The target is a DUF4129 domain-containing protein from Halomonas.

Target sequence: MADILSWTSLAMTGAGLFVGHILGRKQEKDNRNYHALVPIKEKLYAALDNKRDYVGWQAPTEEDIHRAIARLSKKKALKLSPLFSEYIDAQTFCLRTSEYGEPDFTVEQMSRYRQAADDLLKNL

Starting minibinder sequence: KKIIKIIIKIFITTFIIAILIVKIVTISNKIRRLQRELRTSRRRSPRRRRRIRRKIRKLKRKERRYKKRLRKEIKKLSKLIKKAKK

Predicted starting complex, target first:
């Protein structure tokens, strides 16, 4: 009788310590990742709400993305890495200009950019 | 011999319960964050609001599944403790 109560008490104490420890660490990490991504999220919403045929000043830049990556946990950065890479690549094509300063990209390239931005935003 | 087996099952069930509680609290915190985002997003596009609501709905379904499993595991633990007292 007393042995069963002792084992049950040990299991409950261990579970309580595990839950408290894991929740504390997880909440702090999730909060940091959330705040690192807020600037990117807000800029993506602004860029996608304005249906433009060009990359506007409101869109996240490559520098904005690198800043966010530096603040993210390694696991989160790895998960988002392909989406960040596709966004940067697609954006680069849509920032090209001719020798006269005119936009020098196709409708297909702009469509790729909008899709990349939307895919990134969905996973934030 | 039989009592040892029951004690092992108690430990396993307790850790499964602990894991489920962590998952449920994590999901609940994400839902609350999204609900705050929806409340403070008074001036935004319907697209943004729709995406947030969809995310909340998906998380609430996941939370319900984990809570159902948690209730089941708590009942299992109660039965194991009663069995061990005999």
């Amino acid at each position: 009788m007393a042995d069963i109560l002792s084992w049950t008490s040990l299991a409950m104490t261990g579970a309580g310590l595990f839950v408290g420890h894991i929740l504390g660490r997880k909440q702090e990490k999730d909060n940091r990742n959330y705040h690192a991504l807020v600037p990117i999220k807000e800029k993506l919403y602004a860029a996608l709400d304005n249906k433009r045929d060009y990359v506007g000043w409101q869109a996240p830049t490559e520098e904005d993305i690198h800043r966010a990556i530096a603040r993210l946990s390694k696991k989160k950065a790895l998960k988002l890495s392909p989406l960040f890479s596709e966004y940067i690549d697609a954006q680069t094509f849509c920032l090209r200009t001719s020798e006269y300063g005119e936009p020098d990209f196709t409708v297909e390239q702009m469509s790729r950019y909008r899709q990349a931005a939307d895919d990134l935003l969905k996973n934030l | 011999k039989k009592i040892i087996k029951i004690i092992i099952k108690i430990f396993i069930t307790t850790f499964i319960i602990a894991i489920l509680i962590v998952k449920i609290v994590t999901i609940s915190n994400k839902i609350r964050r999204l609900q705050r985002e929806l409340r403070t997003s008074r001036r935004r596009s319907p697209r943004r609001r729709r995406r947030i609501r969809r995310k909340i709905r998906k998380l609430k379904r996941k939370e319900r599944r984990y809570k159902k499993r948690l209730r089941k595991e708590i009942k299992k633990l109660s039965k194991l403790i009663k069995k061990a007292k005999k």

Nothing here comes from measurement; the structures and outcomes are all computed predictions.

## Mutant 1

The binder gets phenylalanine in place of both Arg33 and Arg48, and tyrosine in place of Arg44. The starting design has no reliable docking position, so its contacts are unknown. Set against it, this variant is predicted to be a weaker binder. It doesn't dock convincingly either, leaving no contacts to explain why, and the starting design remains the current lead.

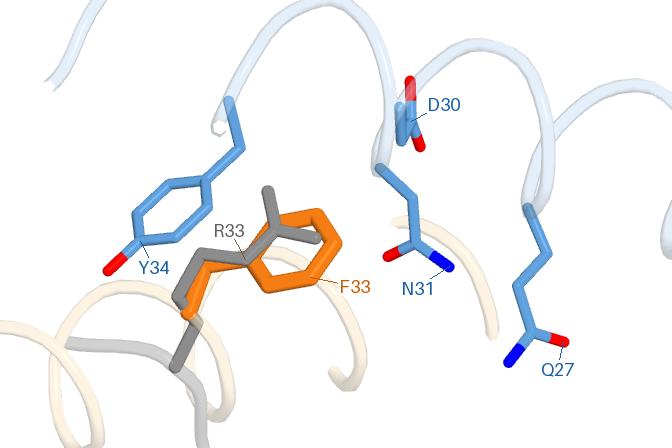
Phenylalanine (orange) in place of binder Arg33 (gray), with target Gln27, Asp30, Asn31 and Tyr34 (blue). Throughout, dashed lines are the polar contacts of just the one model drawn; the text goes by what most predictions agree on, which may be fewer bonds.

## Mutant 2

The undocked starting binder takes methionine in place of Arg36, phenylalanine in place of Arg48 and glutamine in place of Lys85. This form is modelled to grip the target more tightly and becomes the current lead.

It now docks, with Phe48 in its second helix against target Tyr45, Leu48, Asp49 and Leu121. Gln85 meets target Met1, while Met36 has no lasting contact. An aromatic ring plausibly suits the largely hydrophobic patch, although Phe48 wasn't enough in mutant 1.

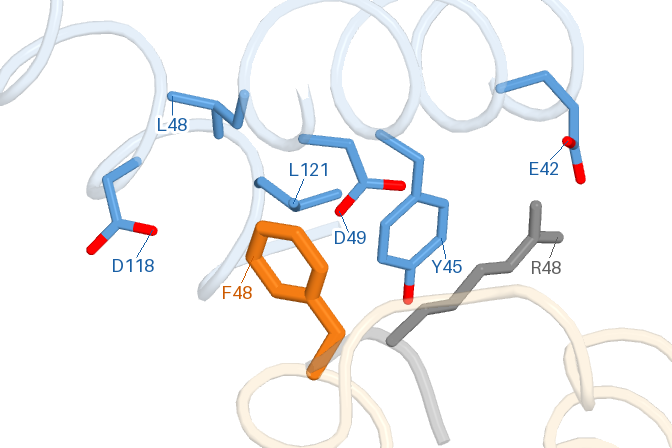
Phenylalanine in place of Arg48, with target Tyr45, Leu48, Asp49 and Leu121.

## Mutant 3

The edits are lysine in place of Arg33, leucine in place of Arg47, histidine in place of Phe48 and serine in place of Ala84. Arg33 hydrogen-bonds to target Asn31 and touches Tyr34, Arg47 has no steady partner, Phe48 covers the hydrophobic patch, and Ala84 meets target Ile4.

With these, the binder is expected to bind far less avidly. Docking becomes uncertain, perhaps partly because polar histidine suits that patch poorly.

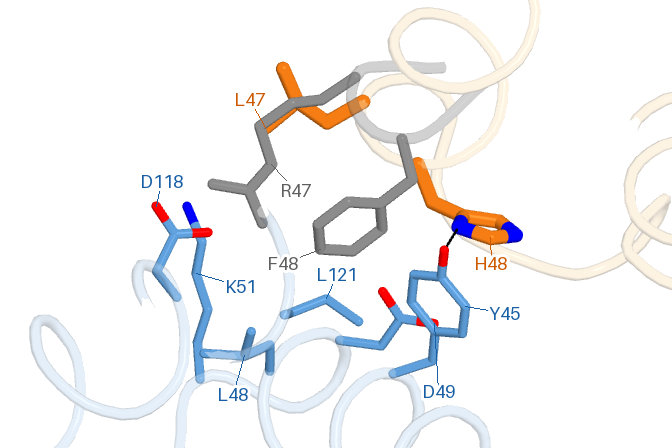
Histidine in place of Phe48 and leucine in place of Arg47, with target Tyr45, Leu48 and Leu121.

## Mutant 4

Next come leucine in place of Thr40, tyrosine in place of Arg44 and glycine in place of Ala84. Thr40 has no steady partner, loop residue Arg44 salt-bridges target Glu42 and touches Tyr45, and Ala84 meets target Ile4.

With these in place, predicted binding is stronger, and all three carry forward. Tyr44 lies against target Tyr45 and Asp49, Gly84 grazes target Ile4, and Leu40 makes no lasting contact here. The binder's first helix also gains packing against target Thr8, Met12 and Asp30, suggesting better seating overall.

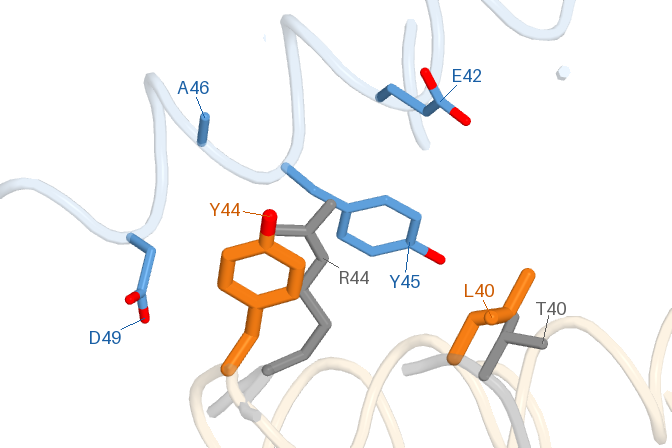
Tyrosine in place of Arg44 and leucine in place of Thr40, with target Glu42, Tyr45 and Asp49.

## Mutant 5

This has lysine in place of Ile3, which touches target Ile4, and alanine in place of Ser41, which has no steady partner. The variant is predicted to bind more strongly and becomes the current lead. Lys3 lets go of the target, while Ala41 settles against target Tyr45. A small, nonpolar helix former may suit that spot, but neither edit is tested alone.

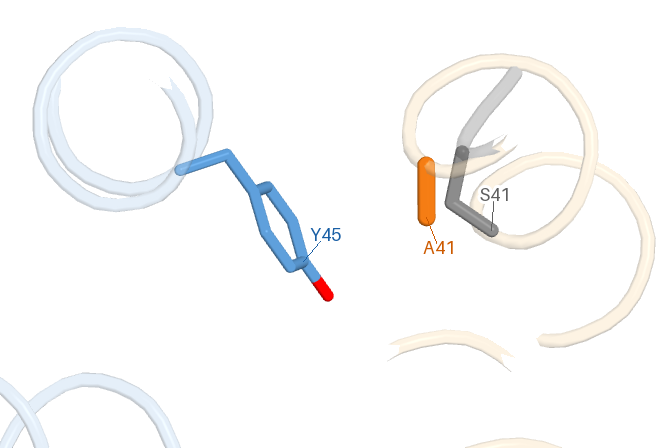
Alanine in place of Ser41, with target Tyr45.

## Mutant 6

The only edit is phenylalanine in place of Glu37, a first-helix residue that salt-bridges target Lys41 and hydrogen-bonds to target Tyr45. Set against the current lead, this variant is computed to be a weaker binder. Phe37 touches target Tyr45 but makes neither polar interaction, a likely cost. Binder Leu40 and Ala41 also lose their packing against that tyrosine.

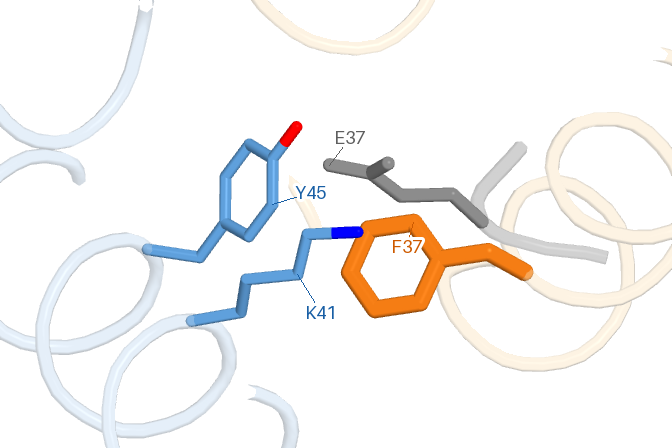
Phenylalanine in place of Glu37, with target Lys41 and Tyr45.

## Mutant 7

Here we have valine in place of Ile7, tyrosine in place of Glu37 and isoleucine in place of Arg51. Ile7 touches target Ile4 and Trp7, while Glu37 and Arg51 pair with target Lys41 and Asp118, respectively.

This form grips less tightly in the prediction. Val7 keeps only target Trp7, Tyr37 meets target Glu42, and Ile51 disengages. Losing the salt bridges probably contributes.

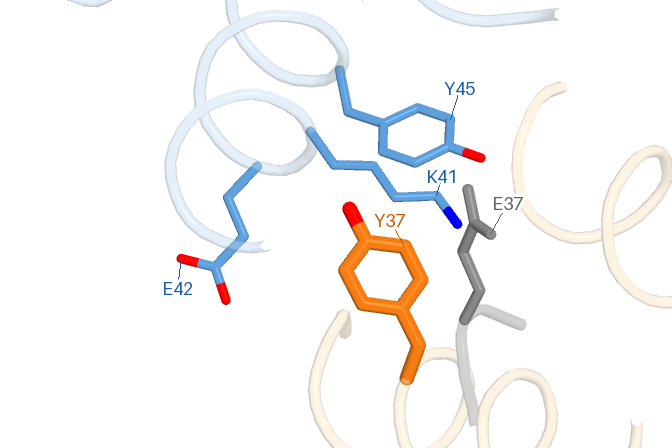
Tyrosine in place of Glu37, with target Lys41, Glu42 and Tyr45.

## Mutant 8

This combines valine in place of Arg33, lysine in place of Glu37, arginine in place of Tyr44 and isoleucine in place of Arg47. On the target, the old residues respectively contact Asp30 and Tyr34; Lys41 and Tyr45; Tyr45, Ala46 and Asp49; and the Leu48 backbone.

So edited, the binder is expected to bind much less avidly. No dependable pose remains. Repulsion between Lys37 and target Lys41 is one possible cause.

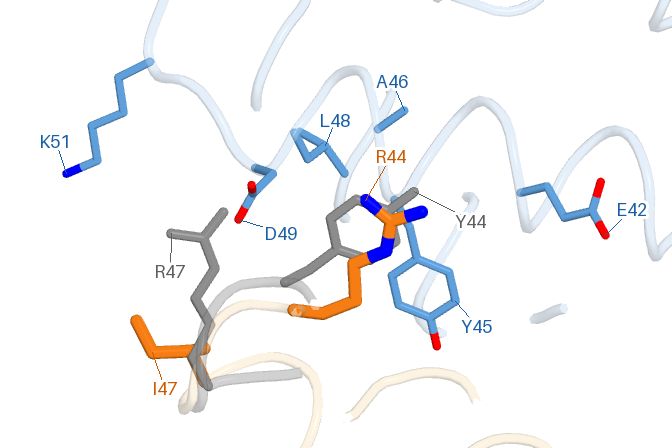
Arginine in place of Tyr44 and isoleucine in place of Arg47, overlaid on the current lead's pose, with target Tyr45, Leu48 and Asp49.

## Mutant 9

Aspartate goes in place of Asn29, which hydrogen-bonds to target Gln27, and threonine in place of Leu40, which rests against target Glu42 and Tyr45. With both, predicted binding is about the same as for the current lead, which stays. Neither new residue holds a contact, so those interactions look dispensable here.

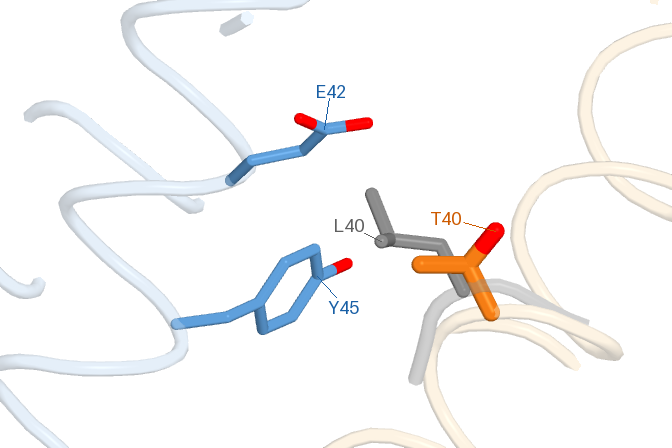
Threonine in place of Leu40, with target Glu42 and Tyr45.

## Mutant 10

The edits are lysine in place of Val22, valine in place of Arg33 and phenylalanine in place of Glu37. Val22 sits against target Val19, Ile22 and Leu23, Arg33 against target Asp30 and Tyr34, and Glu37 pairs with target Lys41.

The variant is predicted to bind far less strongly and no longer docks reliably. Putting a charge against hydrophobic side chains plausibly compounds the cost of Phe37.

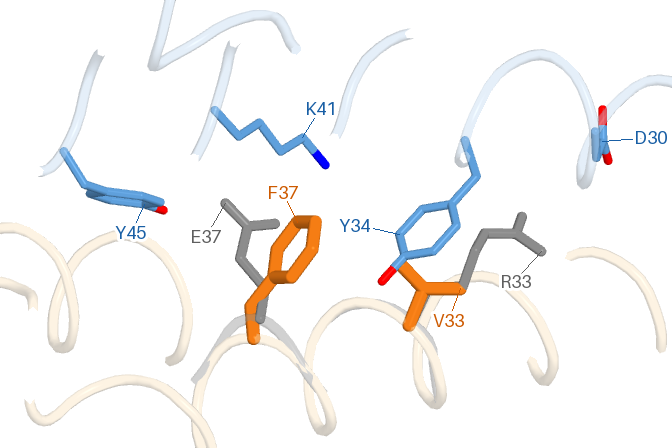
Phenylalanine in place of Glu37 and valine in place of Arg33, overlaid on the current lead's pose, with target Asp30, Tyr34, Lys41 and Tyr45.

## Mutant 11

This has lysine in place of Ile19, aspartate in place of Arg32 and serine in place of Ile52. The originals only brush target Phe18, Gln27 and Tyr45, respectively.

Against the current lead, it is modelled as a weaker binder. Lys19 still brushes target Phe18, and the other two disengage. The cost may be indirect, since binder Glu37 and Tyr44 both lose packing.

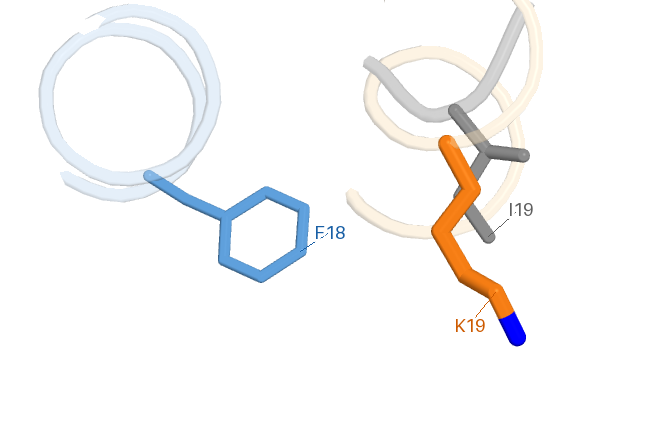
Lysine in place of Ile19, with target Phe18.

## Mutant 12

Now take asparagine in place of Glu37, threonine in place of Ala41 and valine in place of Ile52. All three originals touch target Tyr45, Ile52 only lightly, and Glu37 pairs with target Lys41.

This form is computed to grip less tightly. Thr41 and Val52 keep their contacts, but neutral Asn37 merely grazes target Tyr34 and Lys41. The missing salt bridge is a likely factor, though Arg47 also loses its hydrogen bond to target Leu48.

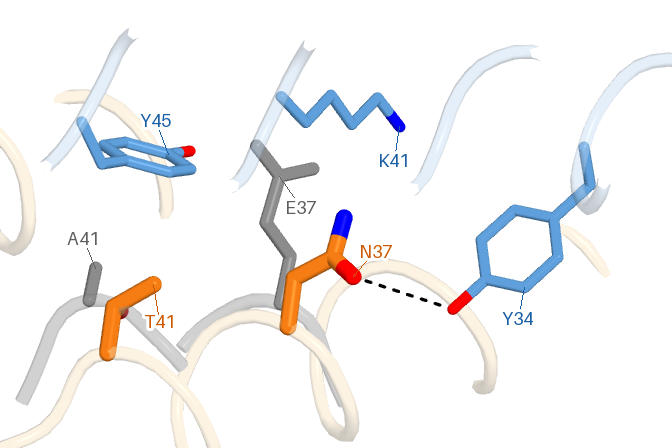
Asparagine in place of Glu37 and threonine in place of Ala41, with target Tyr34, Lys41 and Tyr45.

## Mutant 13

Valine goes in place of Ile21, Glu37 and Phe48, and isoleucine in place of Arg33. Ile21 grazes target Val19, Glu37 pairs with target Lys41, Phe48 covers the hydrophobic patch, and Arg33 meets target Asp30 and Tyr34.

With these edits, the binder is expected to bind far less avidly. Val21 still grazes its partner, Ile33 keeps target Tyr34, Val37 disengages, and Val48 reaches only target Tyr45. Valine seems too small to span the patch and cannot replace the acid.

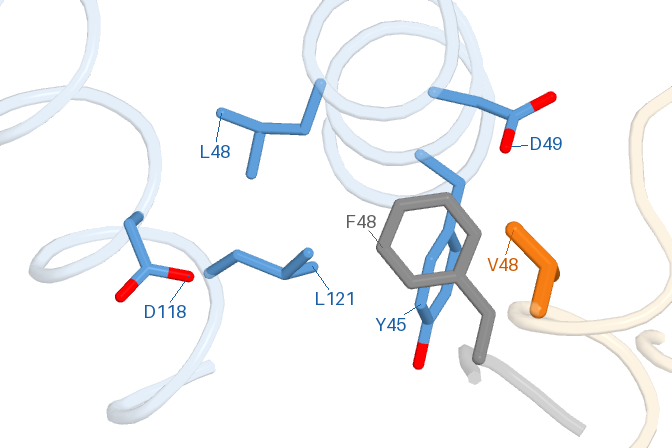
Valine in place of Phe48, with target Tyr45, Leu48, Asp49 and Leu121.

## Mutant 14

The edits are valine in place of Ile7, glycine in place of Arg33, tyrosine in place of Phe48 and leucine in place of Arg51. The originals' target partners include Ile4, Asp30, Leu48 and Asp118, respectively.

With all four, predicted binding is weaker than for the current lead. Each of those contacts disappears, and Tyr48 sits against target Tyr45, Leu121 and Lys122. Glycine may also loosen the helix, so no single cause stands out.

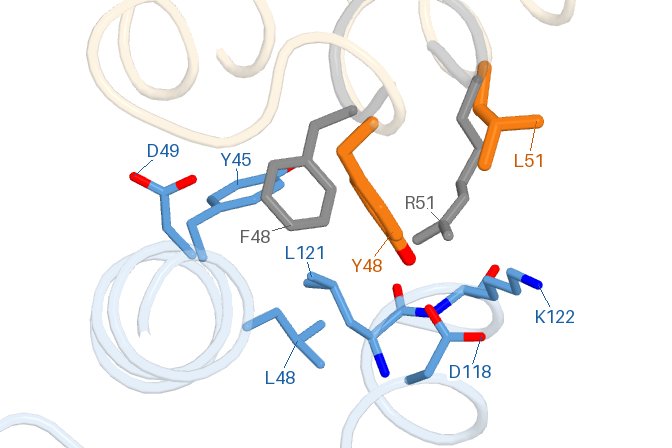
Tyrosine in place of Phe48 and leucine in place of Arg51, with target Tyr45, Asp118, Leu121 and Lys122.

## Mutant 15

The single edit is aspartate in place of Glu37, the partner of target Lys41 and Tyr45. This variant is predicted to bind more strongly and becomes the current lead.

Asp37 keeps the salt bridge but hydrogen-bonds to target Tyr34 instead of Tyr45. Binder Arg33 gains a salt bridge with target Asp30, and Leu40 reaches target Val38. The same charge on a shorter side chain may let the helices fit together better.

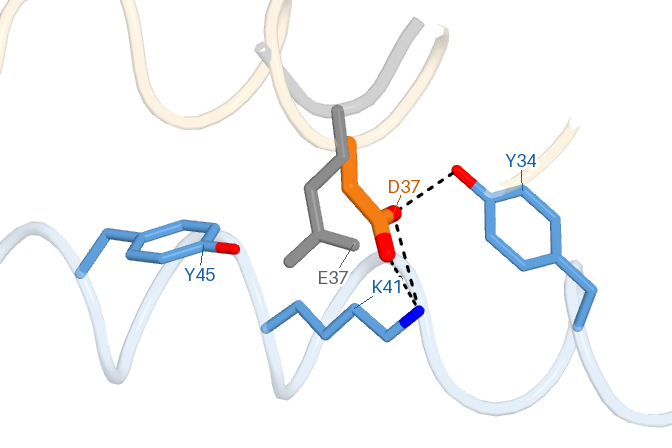
Aspartate in place of Glu37, with target Tyr34, Lys41 and Tyr45.

## Mutant 16

This has lysine in place of Phe11, which lies against target Trp7, Leu10 and Ala11, and asparagine in place of Asp37, the partner of target Tyr34 and Lys41.

Set against the current lead, it is a much weaker binder in the prediction. Lys11 keeps only target Trp7, and Asn37 hydrogen-bonds to both partners without a salt bridge. Lost hydrophobic packing and lost charge pairing could both matter.

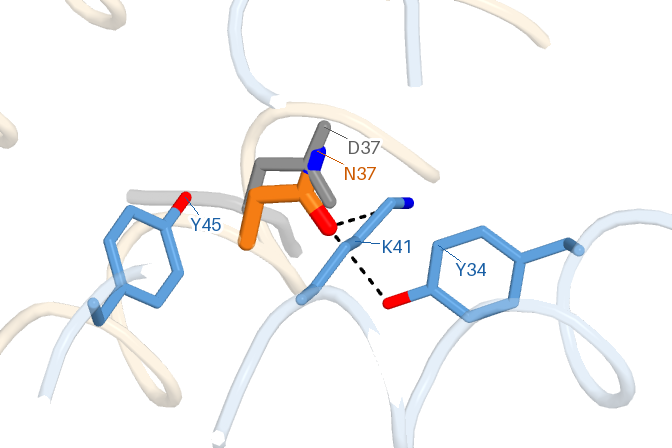
Asparagine in place of Asp37, with target Tyr34, Lys41 and Tyr45.

## Mutant 17

Glutamine goes in place of Lys86, the binder's C-terminal residue, which has no steady partner. This form is modelled to grip just as tightly and isn't carried forward. Gln86 also stays free of the target, which probably explains the tie.

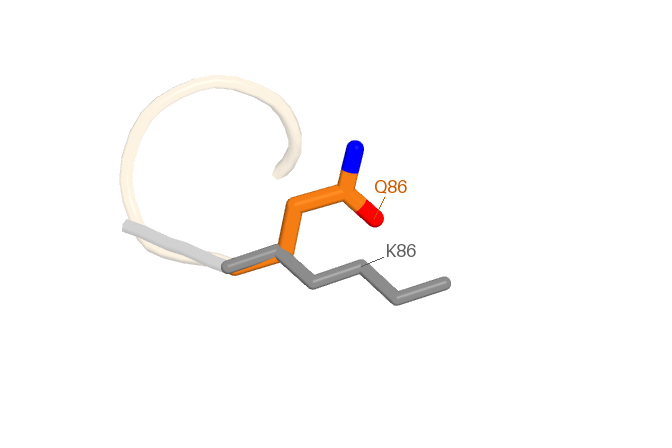
Glutamine in place of Lys86, with no target residue near enough to draw.

## Mutant 18

This combines isoleucine in place of Val22, glutamine in place of both Asn29 and Arg32, and phenylalanine in place of Arg33. Val22 touches target Val19 and Leu23, Asn29 hydrogen-bonds to target Gln27, Arg32 grazes target Gln27 and Asn31, and Arg33 salt-bridges target Asp30 and touches Tyr34.

With these edits, the binder is expected to bind more avidly, and all are kept. Binder Ile22 adds target Phe18 and Ile22, Gln29 hydrogen-bonds to the target's Gln27 backbone, and Gln32 disengages. Phe33 lies across target Asp30, Asn31 and Tyr34. Broader packing may outweigh the lost salt bridge, though no edit is isolated.

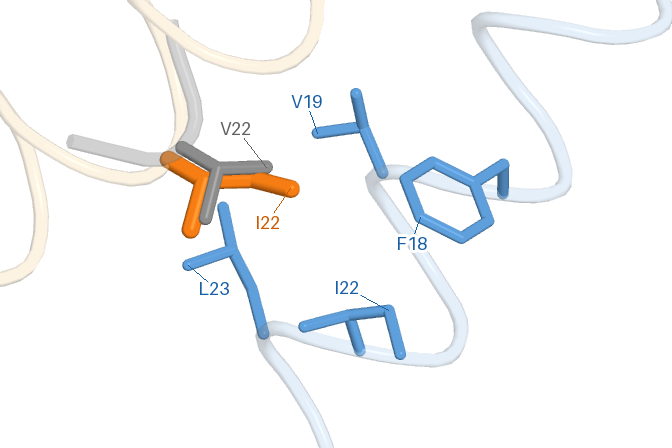
Isoleucine in place of Val22, with target Phe18, Val19, Ile22 and Leu23.

## What the predictions favor

Mutant 18 is the best overall, with a confidently modelled interface and far better predicted binding than the start.

Final sequence: KKKIKIIIKIFITTFIIAILIIKIVTISQKIQFLQMDLRLARRYSPRFRRRIRRKIRKLKRKERRYKKRLRKEIKKLSKLIKKGQK

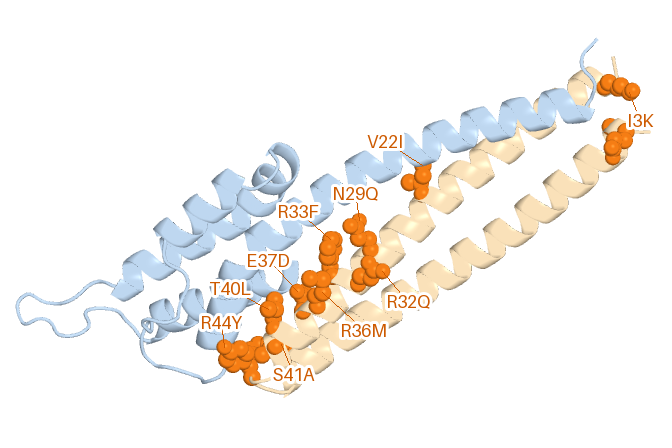
The final complex, with the target pale blue, the binder pale orange and side chains that differ from the start as orange spheres.

The predictions favor hydrophobic side chains along the binder's first helix, including Ile7 and Phe11 near target Trp7, and Ile22 near target Val19. Further along, they favor aromatic Phe33 beside target Tyr34, and small Ala41 with aromatic Tyr44 and Phe48 around target Tyr45. These preferences come from combined edits and depend on context: the same three aromatic edits together lower predicted binding in mutant 1.

The clearest preference is an acid at binder position 37 facing target Lys41, with aspartate ahead of glutamate. Binder Arg51 opposite target Asp118 also looks worth keeping. On the binder, the predictions argue against neutral or positive residues at 37, lysine at 11 or 22, and smaller or more polar replacements for Phe48.